Reshaping a minibinder against a DUF3368 protein

The target was a DUF3368 domain-containing protein from Verrucomicrobiota: MIVVADTSVILNLCCVQQAHLLPALFHEVWVPDQVRLEFERLSFHQPRFHGLLMPDWILIQPAAPVSAELASMPNLHAGETAALALALSGHADAVLMDEAAGRRAAQLLGVPAIGVLGVLLQARKMGLISAIKPVLQRLAVEAGFWLSPALVDSALRKCGET

The starting design was an 83-residue minibinder: MSIWEYLFGPENEGLSYEEKREKYDELREERDEIFKELVRKLKEAIERGEELTEEIIEEMGDMSDFSEEQKREIDRLIRELEQ

Predicted structure:
């Protein structure tokens, strides 16, 4: 499975030392150069991401053409636009994307989107981690990633962790 | 990441304060429409007696950008659905 990652998914996983799950779950992880740039600027400017480095197993790709349909979608971050363009042109299987506008755009374009919760659920299913709850707690406190506590409780029950 | 973190981050360094304020209003309106759609889907699931599926769980992304009031309403609806 080949995936194109958006900035926030990589930053959040790096922030809690779980980025290694991505190459364990996916055959290749691509980012467009715009996402590399955004990662580096956020790791420089944002205290909670300070000092994070783009993992060396990420395949940085040149910018792909942005279709008129994609360009017409409002309120996308430049990294989200670049990731969707790359996924479409490169025929990637999915995008790793958590932000609501980006996920809606992926859906409209017929590109599957996988968020951090989806990565953790799959990693647990594959035995790469024993529990998702401690990782979600660290994400909330350290990275500012937030999910409803009721949603987390439901996910834990459905995956058999509680 | 919050709308504020995005607007004062590197992608928007070329925007004036007034341009950032206008973009903030646009992004907030988009966020609020996404919130309304999510609430509608949750209320429909409650009315039909549907359970929260893995597909629905995985469709929910990072919610950190919602207001505290919006977060509480989402949490309340999910708890009601799971009862």
């Amino acid at each position: 499975m080949i995936v194109v990652a958006d900035t926030s998914v990589i930053l959040n996983l790096c922030c809690v030392q779980q980025a290694h799950l991505l190459p364990a779950l996916f055959h290749e992880v691509w980012v467009p150069d715009q996402v590399r740039l955004e990662f580096e600027r956020l790791s420089f400017h944002q205290p909670r991401f300070h000092g994070l480095l783009m993992p060396d197993w990420i395949l940085i790709q040149p910018a792909a053409p942005v279709s008129a349909e994609l360009a017409s979608m409002p309120n996308l971050h430049a990294g989200e636009t670049a990731a969707l363009a790359l996924a479409l042109s490169g025929h990637a299987d999915a995008v790793l994307m958590d932000e609501a506008a980006g996920r809606r755009a992926a859906q409209l374009l017929g590109v599957p989107a996988i968020g951090v919760l989806g990565v953790l659920l799959q990693a647990r299913k594959m035995g790469l981690i024993s529990a998702i709850k401690p990782v979600l707690q660290r994400l909330a406190v350290e990275a500012g990633f937030w999910l409803s506590p009721a949603l987390v409780d439901s996910a834990l029950r459905k995956c058999g962790e509680t | 990441m919050s709308i504020w973190e995005y607007l004062f981050g590197p992608e928007n360094e070329g925007l004036s304060y007034e341009e950032k304020r206008e973009k903030y209003d646009e992004l907030r309106e988009e966020r609020d429409e996404i919130f309304k759609e999510l609430v509608r889907k949750l209320k429909e699931a409650i009315e039909r007696g549907e359970e929260l599926t893995e597909e629905i769980i995985e469709e929910m992304g990072d919610m950190s950008d919602f207001s505290e009031e919006q977060k509480r309403e989402i949490d309340r609806l999910i708890r009601e659905l799971e009862q």

The site included a basic helical face at target Arg41 and Arg48, a loop around Asn75, the stretch from Asp98 to Arg104, and a loop and helix running from Gly144 to Lys158. All structures and outcomes here came from computation, and no affinity was measured.

Each variant was built from the reference, the best design up to that point, and compared with it. Substitutions always refer to the binder, while residues with three-letter names belong to the target unless marked as the binder's.

The first variant combined R31I, at a position without a steady contact, with E82N, where glutamate had hydrogen-bonded to Ser154 and paired with Arg157. It ranked higher and became the reference. The asparagine gave up the salt bridge, kept the Ser154 bond and added one to the backbone of Ala150, while the isoleucine only grazed Ala100. A shorter polar group may have fitted well here, but neither substitution was tested alone.

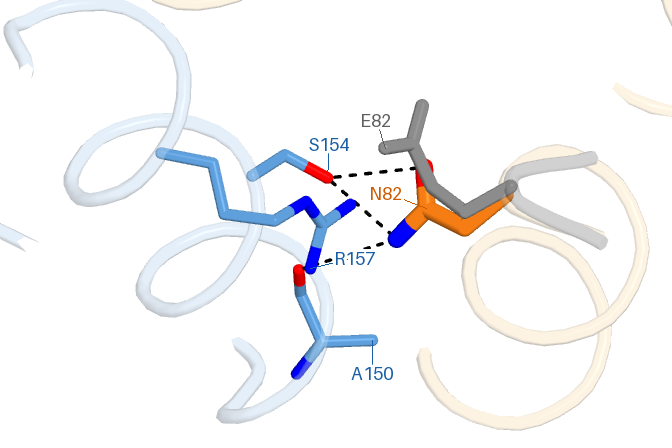
E82N beside target Ala150, Ser154 and Arg157, with the old side chain gray, the new one orange and target residues blue. These views use one predicted model apiece and draw its polar contacts as dashes; the text counts only contacts that most of the models share.

Next came E5V, E26I, I34V and D62I. The original residues had, respectively, paired with Arg48, brushed Asn75, rested against Ala100 and Arg104, and hydrogen-bonded to Asp98 and Trp146. The set was predicted to be very harmful. The binder could no longer be placed reliably, perhaps because hydrocarbon side chains could not replace the polar links at positions 5 and 62.

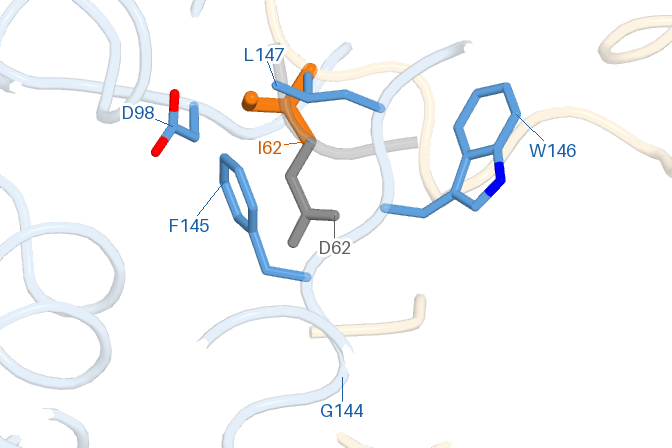
D62I with target Asp98, Phe145 and Trp146.

E13W replaced a salt-bridge partner of Arg41, and I74E changed a residue just within reach of Ser148. This variant ranked far lower, and no dependable binding arrangement emerged. Losing the charge pair or putting a charge at a hydrophobic helix position could have been responsible.

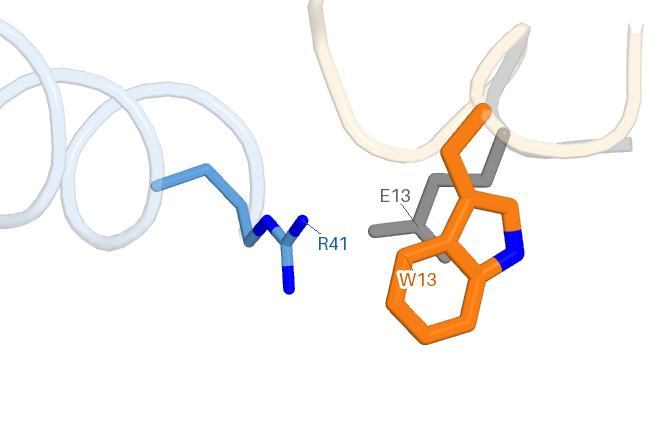
E13W near target Arg41, overlaid on the reference pose.

E11D, L27F, I78Q and R79T altered residues that had lain against Ala78, Asn75, the Ala150–Leu151 pair and Ala150, respectively. Together they were expected to hurt. The binder adopted another pose, in which the glutamine skimmed Ala150 and the other three had no lasting partners. A polar amide may have been a poor match for that nonpolar patch.

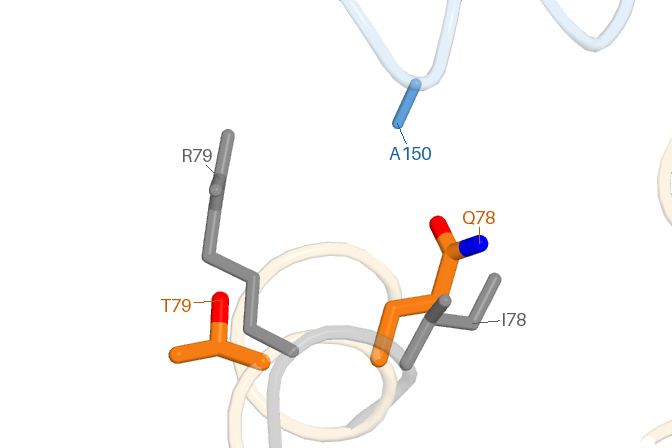
I78Q and R79T near target Ala150, with the old binder overlaid on the variant's pose.

E37Q and E54R removed two acids, one paired with Arg104 and the other at the edge of Lys158. The ranking fell sharply. The binder sat differently, and neither new residue held a contact. A more positive surface plausibly suited these basic neighbors less well.

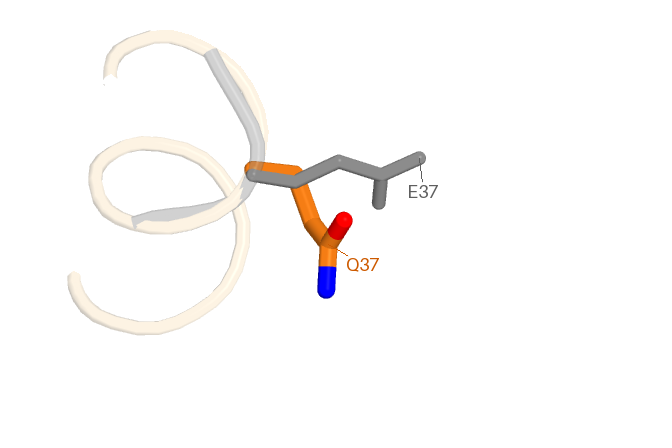
E37Q, with the old binder overlaid on the variant's pose and no target residue near enough to draw.

Another variant joined E11D and E37D, at contacts with Ala78 and Arg104, to I57F and M63Y. The isoleucine had nestled between Leu151 and Lys158, and the methionine had run along Trp146, Leu147 and Ser148. The combination ranked far lower. The Arg104 bridge disappeared, the phenylalanine traded Ser154 and Lys158 for Leu117, and the tyrosine traded Leu147 and Ser148 for Ala100. Rigid rings may have followed these surfaces less closely than aliphatic chains.

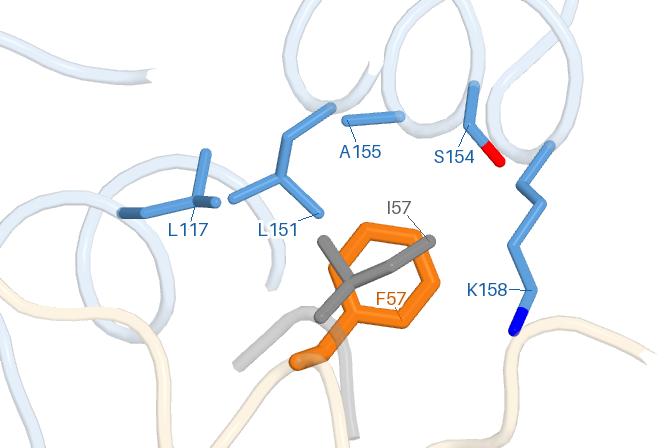
I57F among target Leu117, Leu151, Ala155 and Lys158.

R48N, at a position with no regular partner, accompanied E58D and M63L. The glutamate had contacted Arg103 and Leu121, and the methionine had covered Trp146 through Ser148. These changes were expected to hurt badly. Although the aspartate gained a salt bridge to Arg103 and hydrogen bonds to the backbones of Gly115 and Gly118, the leucine retained only Trp146. Its shorter reach may have outweighed those gains.

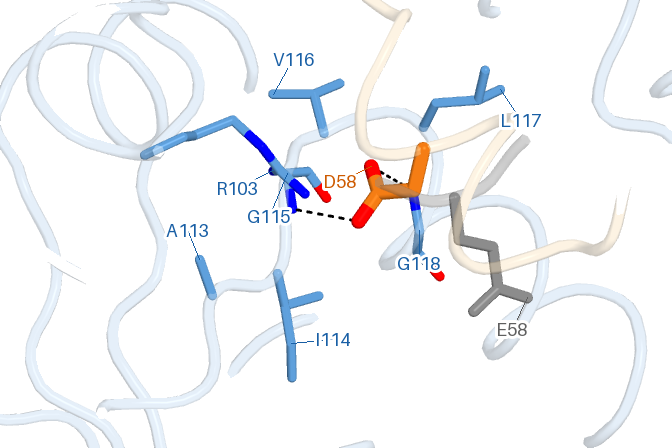
E58D beside target Arg103, Gly115 and Gly118.

M60I changed a residue resting on Leu151, while D62N neutralized one lying against Asp98 and Phe145 and bonded to Trp146. The pair was predicted to be strongly harmful. Yet nearly every contact survived, apart from one hydrogen bond between the binder's backbone and Asp98. The contacts did not explain so large a drop.

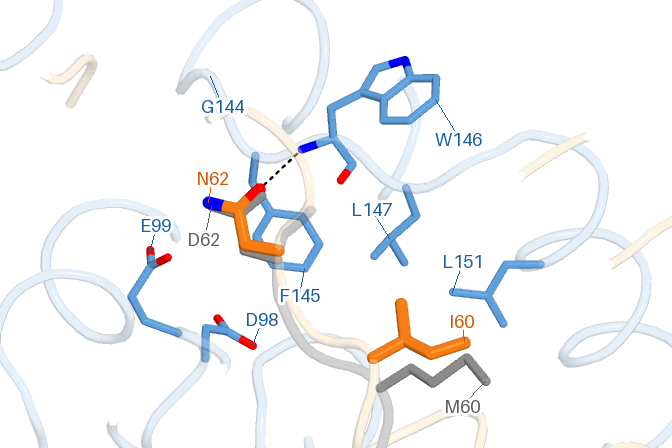
D62N and M60I with target Asp98, Phe145, Trp146 and Leu151.

L27A trimmed a side chain touching Asn75, G61A added a methyl group close to Asp98 and Trp146, and M63Y replaced the methionine along Trp146 to Ser148. The variant ranked lower. In its altered pose, binder residues 61 and 63 had moved to Ser154, and residue 27 had no stable contact. The binder's loop may have lacked room for extra bulk in its former seat.

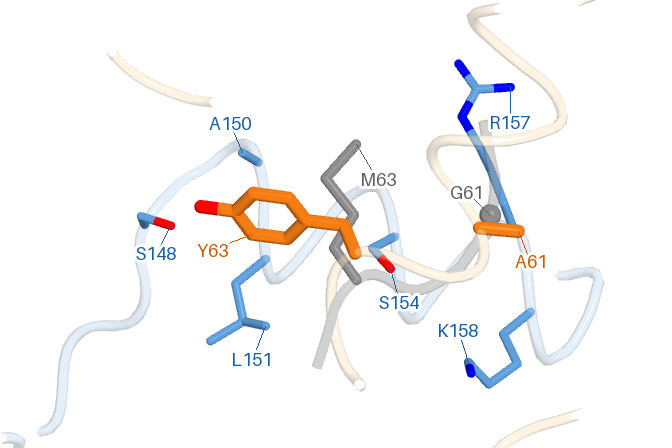
M63Y and G61A near target Ala150, Leu151 and Ser154, with the old binder overlaid on the variant's pose.

E11R reversed a charge beside Glu38 and Ala78, while I78Y and R79K changed two residues touching Ala150. This set was predicted to be harmful. The arginine found no steady partner, the lysine stayed on Ala150, and the tyrosine spread across Ser148, Ala150 and Leu151. The pose shifted, possibly to accommodate the ring, and binder Glu58 lost its bond to Arg103.

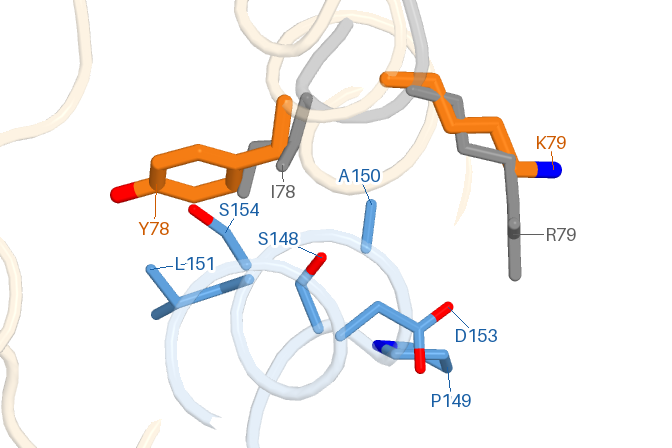
I78Y and R79K with target Ser148, Ala150 and Leu151.

M1Q, E54N and I57T were tried together. The methionine had contacted Leu42, His77 and Glu99, the glutamate had grazed Lys158, and the isoleucine had met Leu151, Ser154, Ala155 and Lys158. The result ranked below the reference. The glutamine lost Leu42, the asparagine held no contact, and the threonine kept only Leu151. Reduced nonpolar packing was a likely cause.

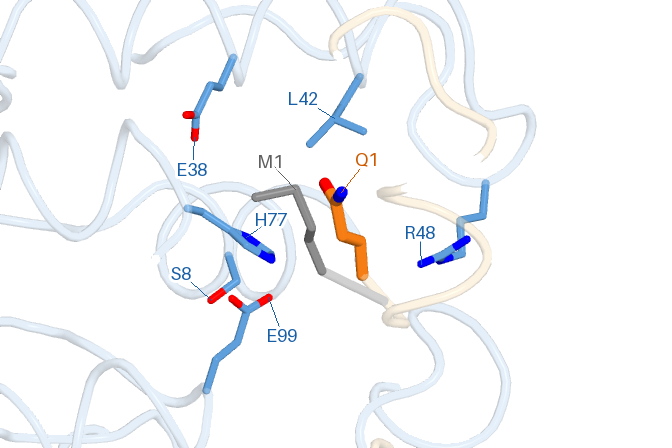
M1Q near target Leu42, His77 and Glu99.

E13D, E30Q and K71R made conservative changes at contacts with Arg41, Asn75 and Trp146, respectively. They were predicted to be harmless but offered no clear gain, so the reference stayed. The aspartate and arginine kept the old partners, and the glutamine bonded to the backbone of Pro74 instead. Similar chemistry apparently did similar work.

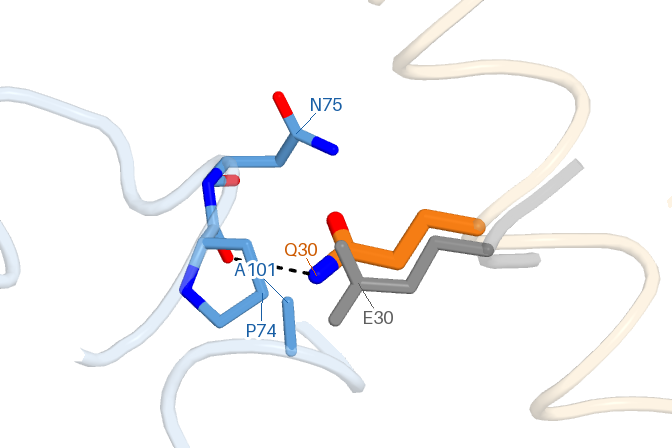
E30Q beside target Pro74, Asn75 and Ala101.

E11D, I57M and E58D were then combined. The old residues had sat, in turn, by Glu38 and Ala78, along Leu151 to Lys158, and against Arg103 and Leu121. Predicted to be helpful, all three entered the new reference. Binder Asp11 paired with Arg41, the methionine preserved the earlier packing, and binder Glu54 gained Leu121 and Lys125. Despite the nearby charge of Asp98, binder Asp58 again bridged to Arg103 and bonded to the backbones of Gly115 and Gly118. Its short carboxylate probably suited the exposed amides near the start of that target helix. This cast further suspicion on M63L in the earlier E58D variant, without isolating either effect.

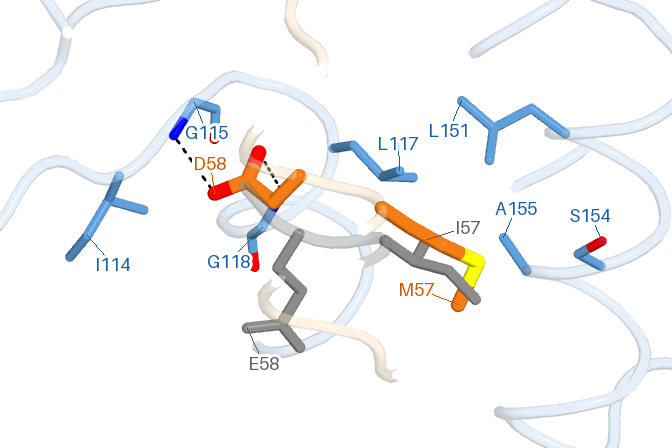
E58D and I57M with target Gly115, Gly118, Leu151 and Ala155.

E30Q, at a hydrogen bond to Asn75, was paired with I78V, at the contact with Ala150 and Leu151. The variant ranked lower. The glutamine made only glancing contacts, while the valine kept both partners. Since E30Q had been tolerated in other company, thinner packing by valine was a possible cause, as was the glutamine's lack of a replacement bond this time.

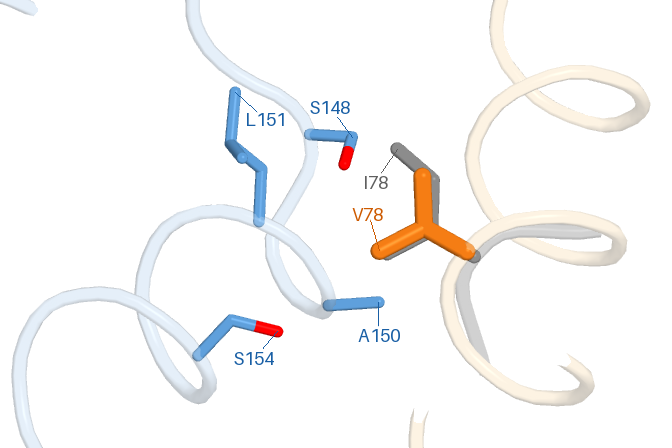
I78V near target Ser148, Ala150 and Leu151.

D58E lengthened the acid bonded to Gly115 and Gly118, G61N added a side chain near Asp98 and Trp146, and R79K changed a neighbor of Ala150. The trio was expected to hurt considerably. The glutamate lost Gly115, the asparagine pressed against Arg103, and the lysine kept Ala150. Binder Glu37 also lost its bridge to Arg104, suggesting that crowding had disturbed the wider interface.

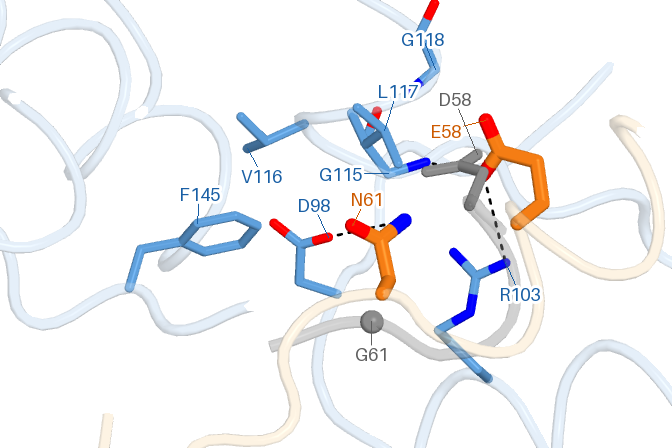
D58E and G61N among target Asp98, Arg103, Gly115 and Gly118.

I3K, E26R and I31Q changed positions lacking steady contacts, and N82E restored the original residue beside Ser154. The ranking was essentially unchanged, and the reference was retained. The lysine bonded to the backbone of Asn75 and the glutamate recovered its Arg157 bridge, while the other two remained unengaged. Binder position 82 therefore seemed to accept either polar residue.

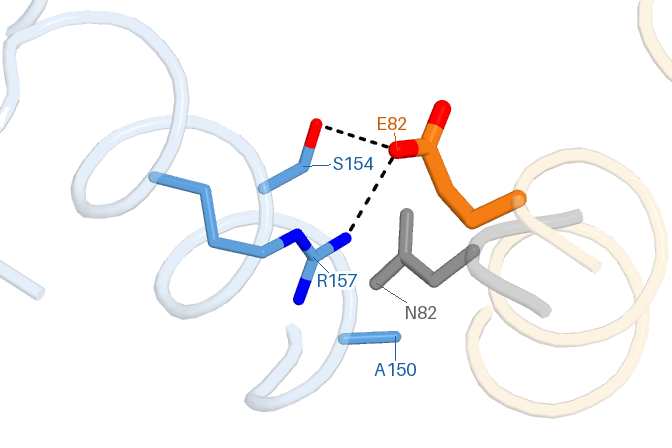
N82E beside target Ala150, Ser154 and Arg157.

E30W, D58H, D75K and R79Y replaced residues that had engaged, respectively, Asn75, the Arg103 and Gly115 region, Ser148 and the backbone of Ala150, and Ala150 itself. This variant ranked far lower. It could not be positioned with confidence, plausibly because three hydrogen-bonding acids had given way to larger groups of different chemistry.

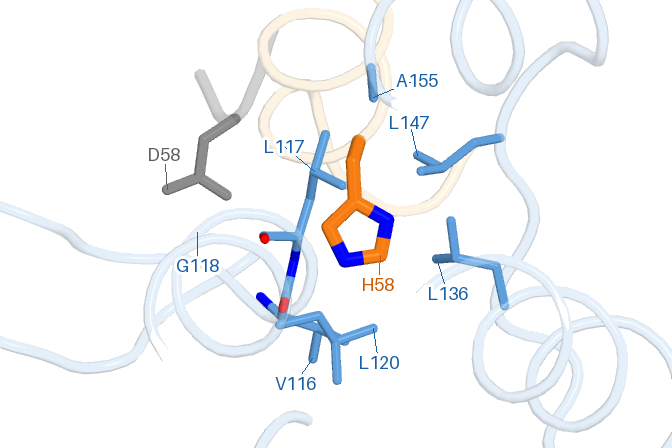
D58H near target Val116, Leu117 and Gly118, overlaid on the reference pose.

R21L, E26S, E33D and F66Y all fell at positions with no persistent target contact. The set was expected to help and was carried forward. The serine bonded to Asn75 through both side chain and backbone, the aspartate brushed Arg104, and the other two stayed unengaged. Binder Leu27 added a backbone bond to Asn75, and binder Glu30 paired with Arg104. The small serine may have let its helix settle closer, although its effect was not isolated.

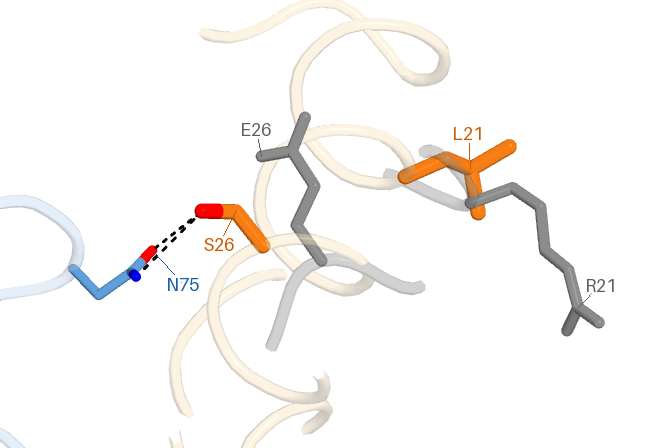
E26S and R21L, shown with target Asn75.

That variant was the best overall and ranked far above the start. It carried E11D, R21L, E26S, R31I, E33D, I57M, E58D, F66Y and E82N: MSIWEYLFGPDNEGLSYEEKLEKYDSLREEIDDIFKELVRKLKEAIERGEELTEEIMDEMGDMSDYSEEQKREIDRLIRELNQ

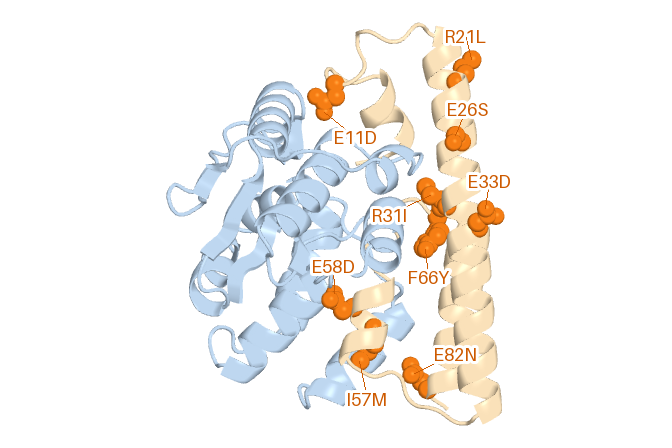
The final complex, with the target pale blue, the binder pale orange and side chains that differ from the start as orange spheres.

The predictions favored a binder with aspartate at 58 facing Gly115 and Gly118, followed by a loop that kept glycine at 61, aspartate at 62 and methionine at 63 against Asp98 and the Trp146 segment. The surface around Leu151 suited nonpolar, nonaromatic chains: methionine or isoleucine at binder position 57, methionine at 60 and isoleucine at 78. Around this center, the preferred binder placed acids at 5, 11, 30 and 54 opposite basic residues, serine at 26 beside Asn75, aspartate at 75 beside Ser148, and a polar residue at 82. Because substitutions always came in groups, the cautions were inferences too: the predictions disfavored rings at binder positions 57, 63 and 78, smaller or polar residues at 57 and 78, changes to the loop at 61 to 63, and the removal of several interfacial acids at once.